# Reading the interface between a minibinder and FlgC

The binder covers a surface formed by two helices and a short stretch of loop on FlgC, a flagellar basal-body rod protein from Verrucomicrobiota. Leucine, isoleucine, methionine and alanine make much of this surface nonpolar, with charged and polar side chains around them. The 92-residue minibinder lies against it using its first and fourth helices.

Target sequence: MNIMPGIESTSSALAAEKLRLNLIAQNIANAQTTKDVNGQAYKRKYAVFEAYMTPEQAAPGIDTQGVRVSGVKEDMTPGLKIFNPQHPHADKNGMVEYPNVQLSNEMVDMIMASRAYEANLNVVKTSYQMAQQALNLGK

Starting binder sequence: SFMALLADLALALVDFLDGYDEDDDVDDIDEDDVDDVLELLDELSEDADEELKEKIDYLKEVVENYEDHTKETVQIAAGKVFELALQQDDDD

Backbone model:
Amino acid sequence: MNIMPGIESTSSALAAEKLRLNLIAQNIANAQTTKDVNGQAYKRKYAVFEAYMTPEQAAPGIDTQGVRVSGVKEDMTPGLKIFNPQHPHADKNGMVEYPNVQLSNEMVDMIMASRAYEANLNVVKTSYQMAQQALNLGK
Amino acid sequence: SFMALLADLALALVDFLDGYDEDDDVDDIDEDDVDDVLELLDELSEDADEELKEKIDYLKEVVENYEDHTKETVQIAAGKVFELALQQDDDD
């Protein structure tokens, strides 16, 4: 019995979900950052994932063995522009662009990503305990 | 685990934030939800470094004084706590 396949798939999922959690937290924390380090309104960030598999596992009808991050991207959708000429970050027309972050959506995403990470971590812990028990029986 | 505590905190915050009316008052804020958030923040603070403790203290202040703050203020304060807590968890 191969007791490691769940660990491999779940370990790559842990890394992916941890990055997703960090980006969600960053989006929430910067929901009113009208001027970031590049002088622009903060843009919502998200992770791009891809299934990965060996060439043998890529055969038709075979599901992926895990996921990995292929990149971090910015959502280029324009944010809300509000007329406020007294704002330090107002443009020449008196408009301030706000981040394209939807706070209520990001909060729900935080819950879901946290629960997914916790569930995947428990799978890894259980698989490790089963592997240790199998090794102990061999003694 | 630290991550399970963050998940519980996020859920408690969503329940607390459901008490905000879009237009006006916070009369529907459930004090049990306030207490739940504050308890989880105290738990999180036990192992927090100084920077995370500072953000936790601010989030506690805005939750305790929800009548004086917008829903967005609480959400952003929560985001700063999540961001720093996730950075600290990498040290496990």
């Amino acid at each position: 019995m191969n007791i490691m396949p769940g660990i491999e798939s779940t370990s790559s999922a842990l890394a992916a979900e941890k990055l997703r959690l960090n980006l969600i937290a960053q989006n929430i924390a910067n929901a009113q950052t009208t001027k970031d380090v590049n002088g622009q309104a903060y843009k919502r960030k998200y992770a791009v994932f891809e299934a990965y598999m060996t060439p043998e596992q890529a055969a038709p009808g075979i599901d992926t063995q895990g996921v990995r991050v292929s990149g971090v991207k910015e959502d280029m959708t324009p944010g809300l522009k509000i007329f406020n000429p007294q704002h330090p970050h107002a443009d020449k027309n008196g408009m301030v662009e706000y981040p394209n972050v939807q706070l209520s959506n990001e909060m729900v995403d935080m819950i879901m990503a946290s629960r997914a990470y916790e569930a995947n971590l428990n799978v890894v812990k259980t698989s490790y305990q089963m592997a240790q028990q199998a090794l102990n029986l061999g003694k | 685990s630290f991550m399970a505590l963050l998940a519980d905190l996020a859920l408690a915050l969503v329940d607390f934030l459901d008490g905000y009316d879009e237009d006006d008052d916070v009369d529907d804020i459930d004090e049990d939800d306030v207490d739940d958030v504050l308890e989880l923040l105290d738990e999180l603070s036990e192992d927090a470094d100084e920077e995370l403790k500072e953000k936790i203290d601010y989030l506690k202040e805005v939750v305790e004084n929800y009548e004086d703050h917008t829903k967005e203020t609480v959400q952003i304060a929560a985001g700063k706590v999540f961001e720093l807590a996730l950075q600290q968890d990498d040290d496990d």

Every structure and outcome here is computed, and no binding has been measured. Each design is compared with the parent sequence, meaning the best one up to that point. All mutations are in the binder.

## Design 1

Ala7 to Arg, in helix 1, is computed to be unfavorable. The alanine sits against FlgC's Ser114 and Arg115, whereas the arginine keeps only Ser114, and binder Asp8 loses its salt bridge to Arg115. New hydrogen bonds elsewhere do not compensate. A long, positive side chain is probably a poor neighbor for the target's own arginine.

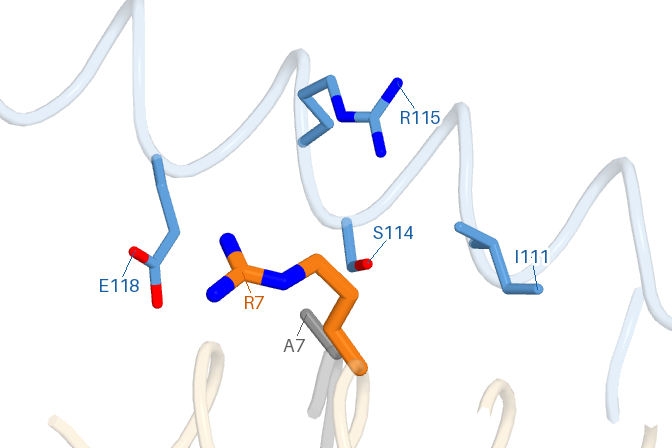
Ala7 to Arg near FlgC's Ile111, Ser114, Arg115 and Glu118, with the old side chain gray, the new one orange and target residues blue. These views use one predicted model apiece and draw its polar contacts as dashes; the text goes by what most predictions agree on, which may be fewer bonds.

## Design 2

Phe82 to Trp, in helix 4, is predicted to boost binding. The larger ring retains the contacts with FlgC's Met107 and Met110 and also reaches Ile28, although binder Met3 loses touch with target Leu21. Tryptophan likely fills the nonpolar space between the target helices more completely. This design becomes the parent sequence.

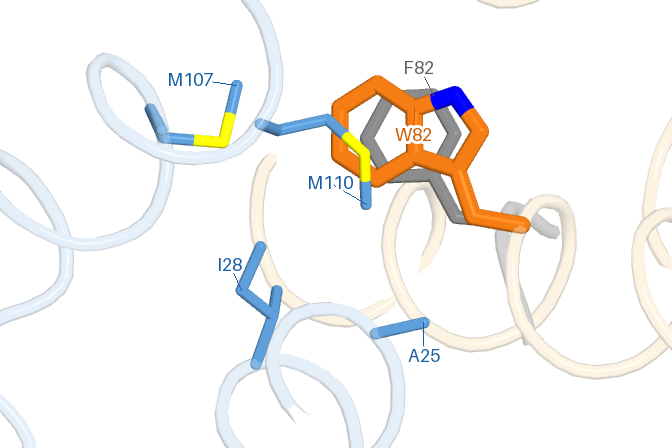
Phe82 to Trp with FlgC's Ala25, Ile28, Met107 and Met110.

## Design 3

With Ala7 to Gly, Gly79 to Asp and Leu86 to Asn, computed binding goes down sharply, and the complex has no reliable arrangement. In the parent sequence, Ala7 meets FlgC's Ser114 and Arg115, Gly79 skims Ala25, Ile28 and Ala29, and Leu86 rests on Lys18, Leu21 and Asn22. Glycine could loosen helix 1, while the other mutations bring polar groups to largely nonpolar spots. Their effects cannot be separated here.

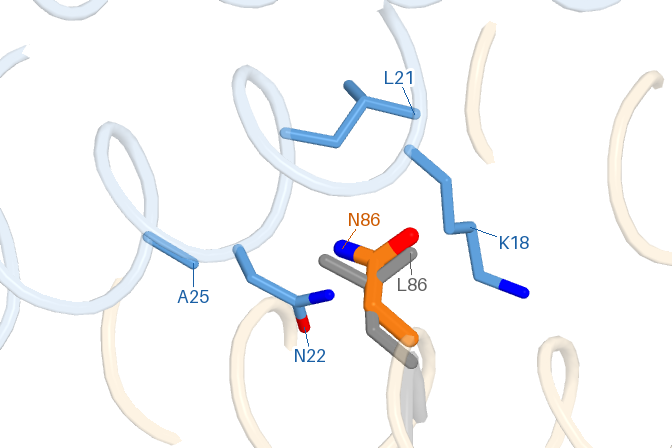
Leu86 to Asn, overlaid on the earlier pose, with FlgC's Lys18, Leu21, Asn22 and Ala25.

## Design 4

Ala4 to Ser leaves computed binding essentially unchanged. This helix 1 alanine only grazes FlgC's Glu118, and the serine hydrogen bonds to it. An exposed hydrogen bond may gain little because water serves the same groups just as well. The mutation is not kept.

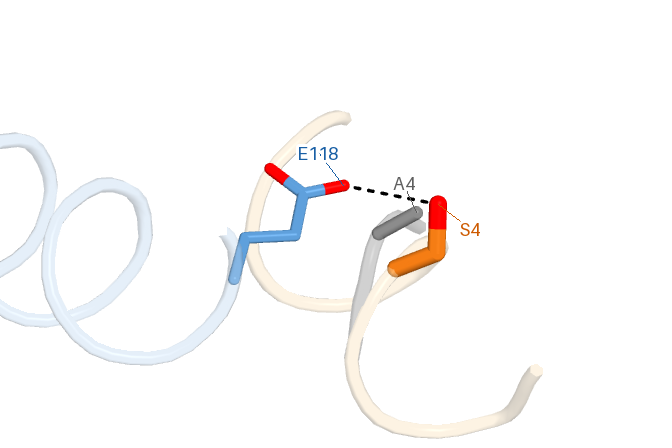
Ala4 to Ser beside FlgC's Glu118.

## Design 5

Asp8 to Ser, Glu83 to Ala and Leu86 to Ile are together computed to be neutral. Position 8 gives up its salt bridge to FlgC's Arg115, and position 83, already only lightly touching Ala25, Gln26 and Ala29, retains just a faint contact with Ala25. Ile86 covers target Lys18, Leu21 and Asn22 as leucine does. The salt bridge seems dispensable and isoleucine acceptable, though effects could cancel. The parent sequence stands.

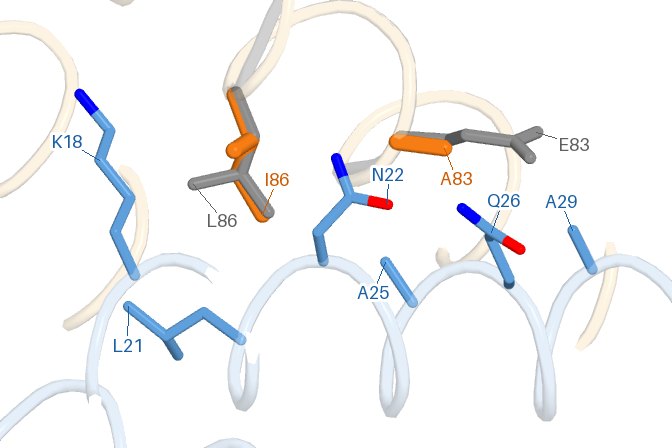
Leu86 to Ile and Glu83 to Ala with FlgC's Lys18, Leu21, Asn22, Ala25, Gln26 and Ala29.

## Design 6

Combining Gln75 to Asp, Gly79 to Leu and Trp82 to Tyr is predicted to diminish binding greatly, leaving the binder's placement uncertain. Aspartate puts a charge where Gln75 lies on FlgC's Leu103 and Met107. Leucine adds bulk where Gly79 passes close to the target helix, and tyrosine offers Ile28, Met107 and Met110 a smaller, more polar ring. Any of these helix 4 mutations could contribute.

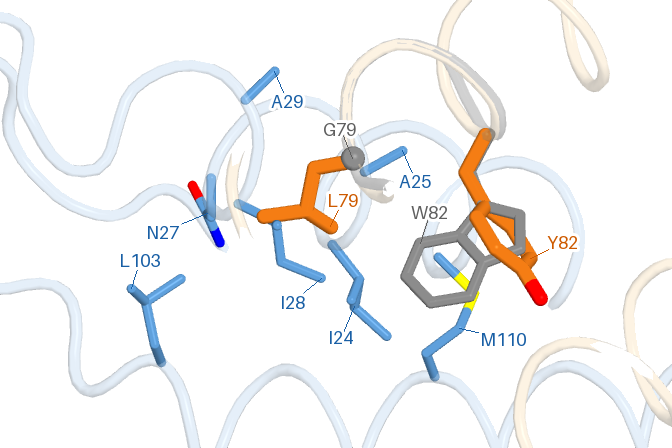
Trp82 to Tyr and Gly79 to Leu, overlaid on the earlier pose, near FlgC's Ala25, Ile28, Ala29, Leu103 and Met110.

## Design 7

Gly79 to Glu alone is computed to be strongly unfavorable, and no dependable pose emerges. The glycine makes only glancing contact with FlgC's Ala25, Ile28 and Ala29, but its small size may be what lets the helices approach. Crowding would also fit designs 3 and 6, with aspartate and leucine here, and a buried charge could add to the cost for the acids.

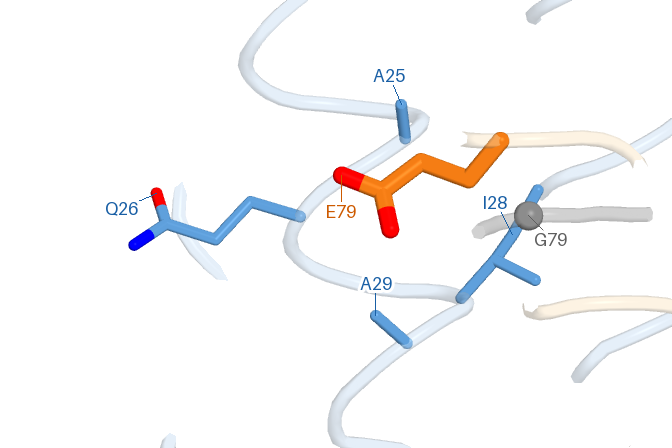
Gly79 to Glu facing FlgC's Ala25, Gln26, Ile28 and Ala29.

## Design 8

Asp92 to Trp makes no real difference to predicted binding. The binder's terminal residue goes from having no lasting contact to leaning on FlgC's Lys18 and Leu21, while binder Ala7 loses contact with Arg115. Pinning down a flexible tail may cost about as much as it gains. Asp92 stays.

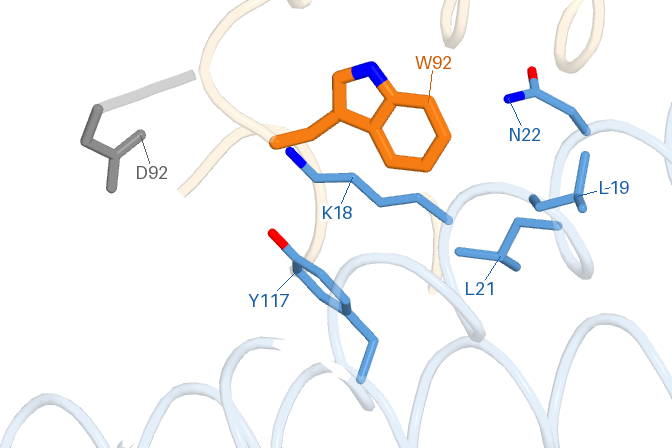
Asp92 to Trp, with the old binder overlaid on the new pose, near FlgC's Lys18, Leu21, Asn22 and Tyr117.

## Design 9

When Leu11 to Asp, Gln75 to Met and Glu83 to Val are made together, computed binding goes up. Leu11 only brushes FlgC's Ile111 and Arg115, whereas Asp11 forms a salt bridge with Arg115. Met75 keeps the glutamine's partners, target Leu103 and Met107, but offers them a nonpolar side chain. Val83 settles against target Ala25 and Gln26, which the glutamate scarcely reaches.

Neighboring contacts shift too. Binder Ala7 trades Ser114 for Glu118, Leu17 replaces Val14 against Met107, Ile76 gains Leu103, and Trp82 leaves Ile28. Each mutation makes chemical sense, but the credit belongs to the set, and all three enter the parent sequence.

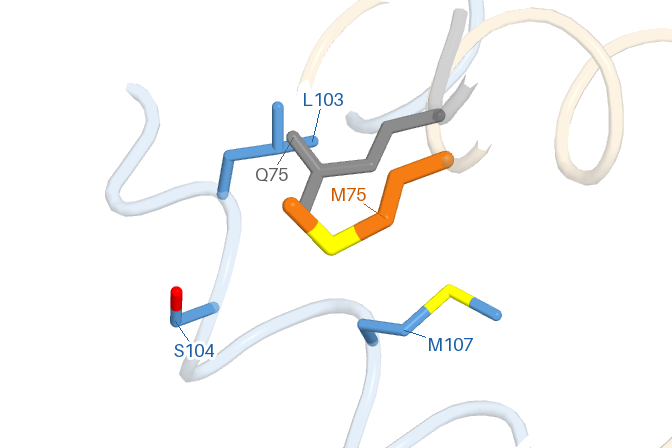
Gln75 to Met with FlgC's Leu103, Ser104 and Met107.

## Design 10

Glu72 to Asp has little effect on computed binding. The shorter acid in helix 4 still touches FlgC's Leu103 but loses the hydrogen bond to Gln32, suggesting that this bond contributes little. Glu72 is retained.

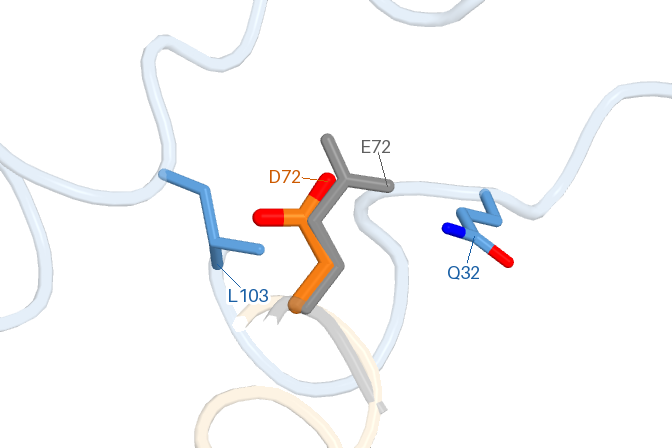
Glu72 to Asp near FlgC's Gln32 and Leu103.

## Design 11

Asp8 to Ser, Ile76 to Asp and Ala78 to Ser are jointly predicted to diminish binding severely, with no trustworthy docking. Asp8 has no persistent partner in the current parent sequence, and Ala78 only edges up to FlgC's Met107 and Met110. Ile76, however, nestles among target Ala29, Ala31, Gln32 and Leu103. A charge in that mostly nonpolar niche is the likeliest cause, though it is not tested alone.

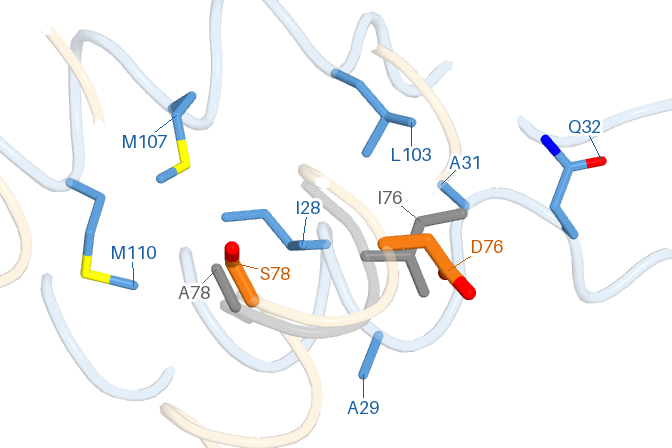
Ile76 to Asp and Ala78 to Ser near FlgC's Ala29, Ala31, Gln32, Leu103, Met107 and Met110.

## Design 12

Asp8 to Glu is computed to be neutral. Neither acid holds a contact with FlgC, so the extra length appears to offer nothing, perhaps because binder Asp11 already pairs with target Arg115. The parent sequence is unchanged.

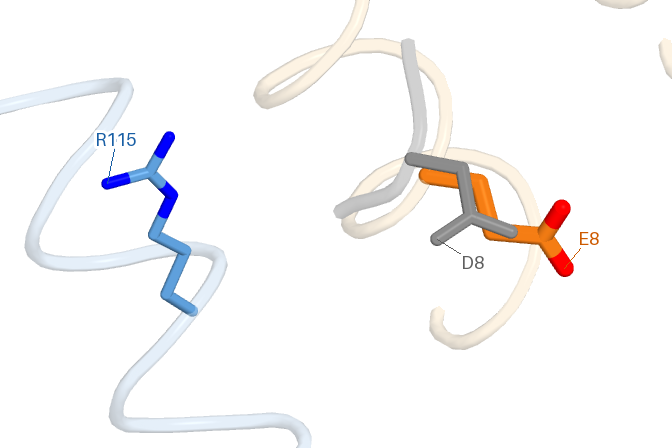
Asp8 to Glu near FlgC's Arg115.

## Design 13

After Leu40 to Ala, computed binding stays about level. This position is in helix 2, away from the target with either side chain. Elsewhere, binder Asp90 loses its salt bridge to FlgC's Lys18 while Asp89 gains a backbone hydrogen bond to it, with no evident net effect. Leu40 is kept.

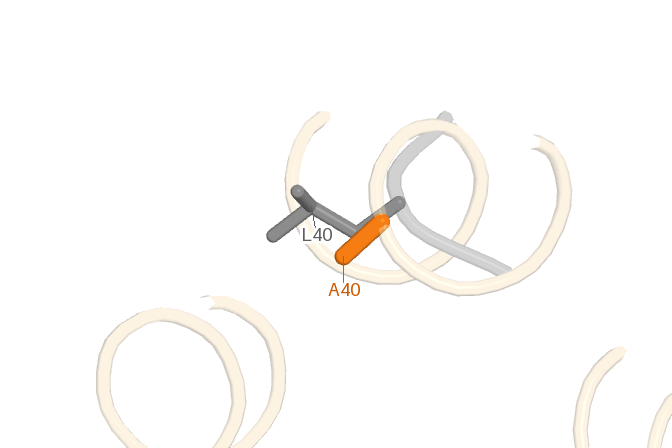
Leu40 to Ala, with no target residue close enough to be drawn.

## Design 14

Trp82 to Ile is computed to be highly unfavorable. In the current parent sequence, the tryptophan lies against FlgC's Leu21 and Met110 and hydrogen bonds to Ser114. Isoleucine touches Ala25 and Met110, giving up Leu21 and the hydrogen bond. Binder Leu17 and Ile76 also lose their contacts with Met107 and Leu103, respectively. Given the earlier gain over phenylalanine, this site seems to need a broad ring as well as nonpolar character.

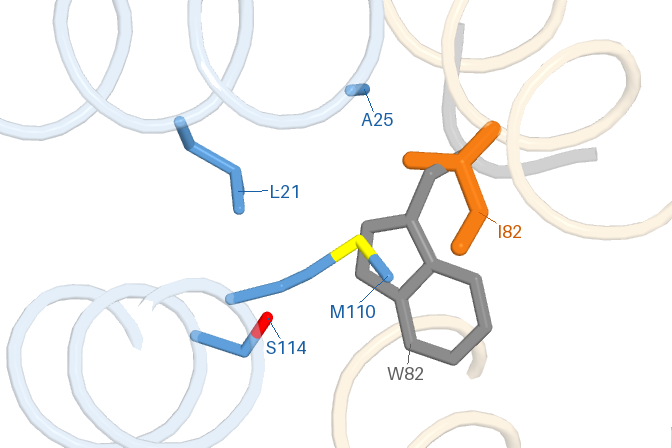
Trp82 to Ile with FlgC's Leu21, Ala25, Met110 and Ser114.

## Design 15

Lys80 to Ser hardly moves predicted binding. The helix 4 lysine rests on FlgC's Ala29, which serine only just reaches, so that contact appears to matter little. The mutation is not carried forward.

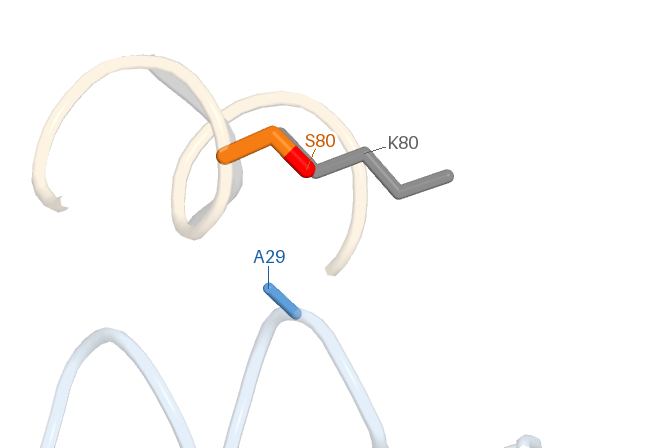
Lys80 to Ser beside FlgC's Ala29.

## Design 16

Leu86 to Asp sends computed binding down steeply. Aspartate gains a salt bridge to FlgC's Lys18 and a hydrogen bond to Asn22, but abandons the leucine's contact with Leu21. Binder Trp82 also loses its bond to Ser114, and binder Asp8 ends up near the like-charged Glu118. Nonpolar cover for Leu21 seems worth more than the new polar pairings, consistent with isoleucine in design 5 and asparagine in design 3.

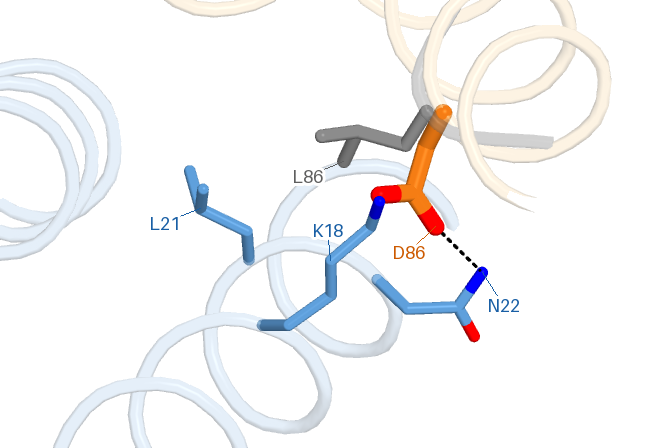
Leu86 to Asp with FlgC's Lys18, Leu21 and Asn22.

## Design 17

Ala7 to Val, Glu72 to Phe and Val83 to Pro together are predicted to diminish binding drastically, and the pose cannot be resolved with confidence. Valine adds bulk where Ala7 meets FlgC's Glu118, and phenylalanine cannot reproduce Glu72's hydrogen bond to Gln32. Proline may distort helix 4 where Val83 contacts target Ala25 and Gln26. That makes it a natural suspect, but the blame cannot be assigned.

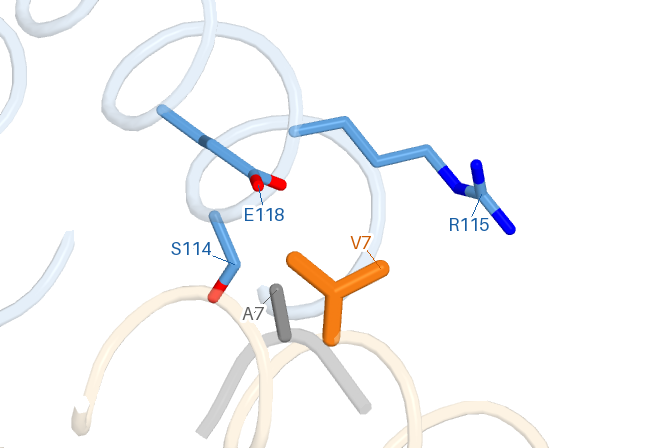
Ala7 to Val near FlgC's Ser114, Arg115 and Glu118.

## Design 18

With Ile76 to His, computed binding goes down by a wide margin. Histidine still touches FlgC's Ala31, Gln32 and Leu103 and loses only Ala29, which hardly explains so large a drop. A flat, polar ring probably suits this niche poorly, in line with the aspartate in design 11.

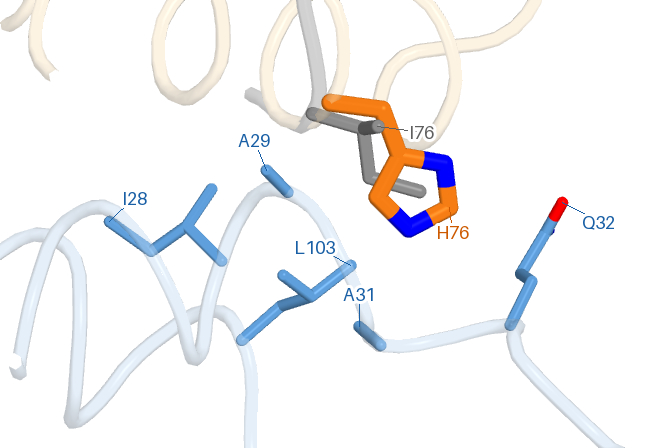
Ile76 to His with FlgC's Ile28, Ala29, Ala31, Gln32 and Leu103.

## What the predictions favor on FlgC

The best overall is design 9, which carries Phe82 to Trp, Leu11 to Asp, Gln75 to Met and Glu83 to Val. Its predicted binding is far better than the starting binder's, and its interface is modelled with confidence.

Final binder sequence: SFMALLADLADALVDFLDGYDEDDDVDDIDEDDVDDVLELLDELSEDADEELKEKIDYLKEVVENYEDHTKETVMIAAGKVWVLALQQDDDD

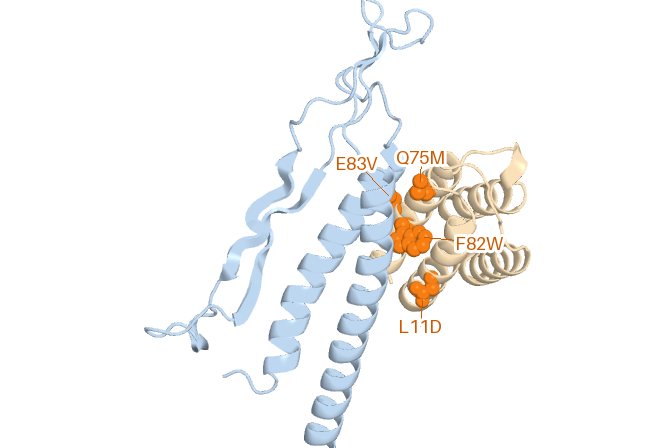
The whole final complex, with FlgC pale blue, the binder pale orange and side chains that differ from the start as orange spheres.

The predictions favor a closely fitted, nonpolar face on binder helix 4. Position 82 does best with tryptophan, which reaches FlgC's Leu21, Met110 and Ser114. Position 76 favors isoleucine beside the target's loop and Leu103, position 86 a leucine or isoleucine over target Leu21, and position 79 a glycine where the helices pass closely. Met75 and Val83 extend this face, with support only as a set with Asp11.

On helix 1, the modelled interface keeps a small Ala7, with binder Met3, Ala10, Val14 and Leu17 covering target Tyr117, Leu121, Ile111 and Met107. Acids sit at the edges, Asp11 pairing with FlgC's Arg115 and Asp89 and Asp90 with its Lys18. The mutations at binder positions 4, 8, 40, 80 and 92, and the shorter acid at 72, make little predicted difference.

The predictions argue against added bulk at 79, polar or charged side chains at 76 and 86, arginine at 7, and giving up the large ring at 82. Above all, they disfavor trading central nonpolar contact for an extra salt bridge or hydrogen bond.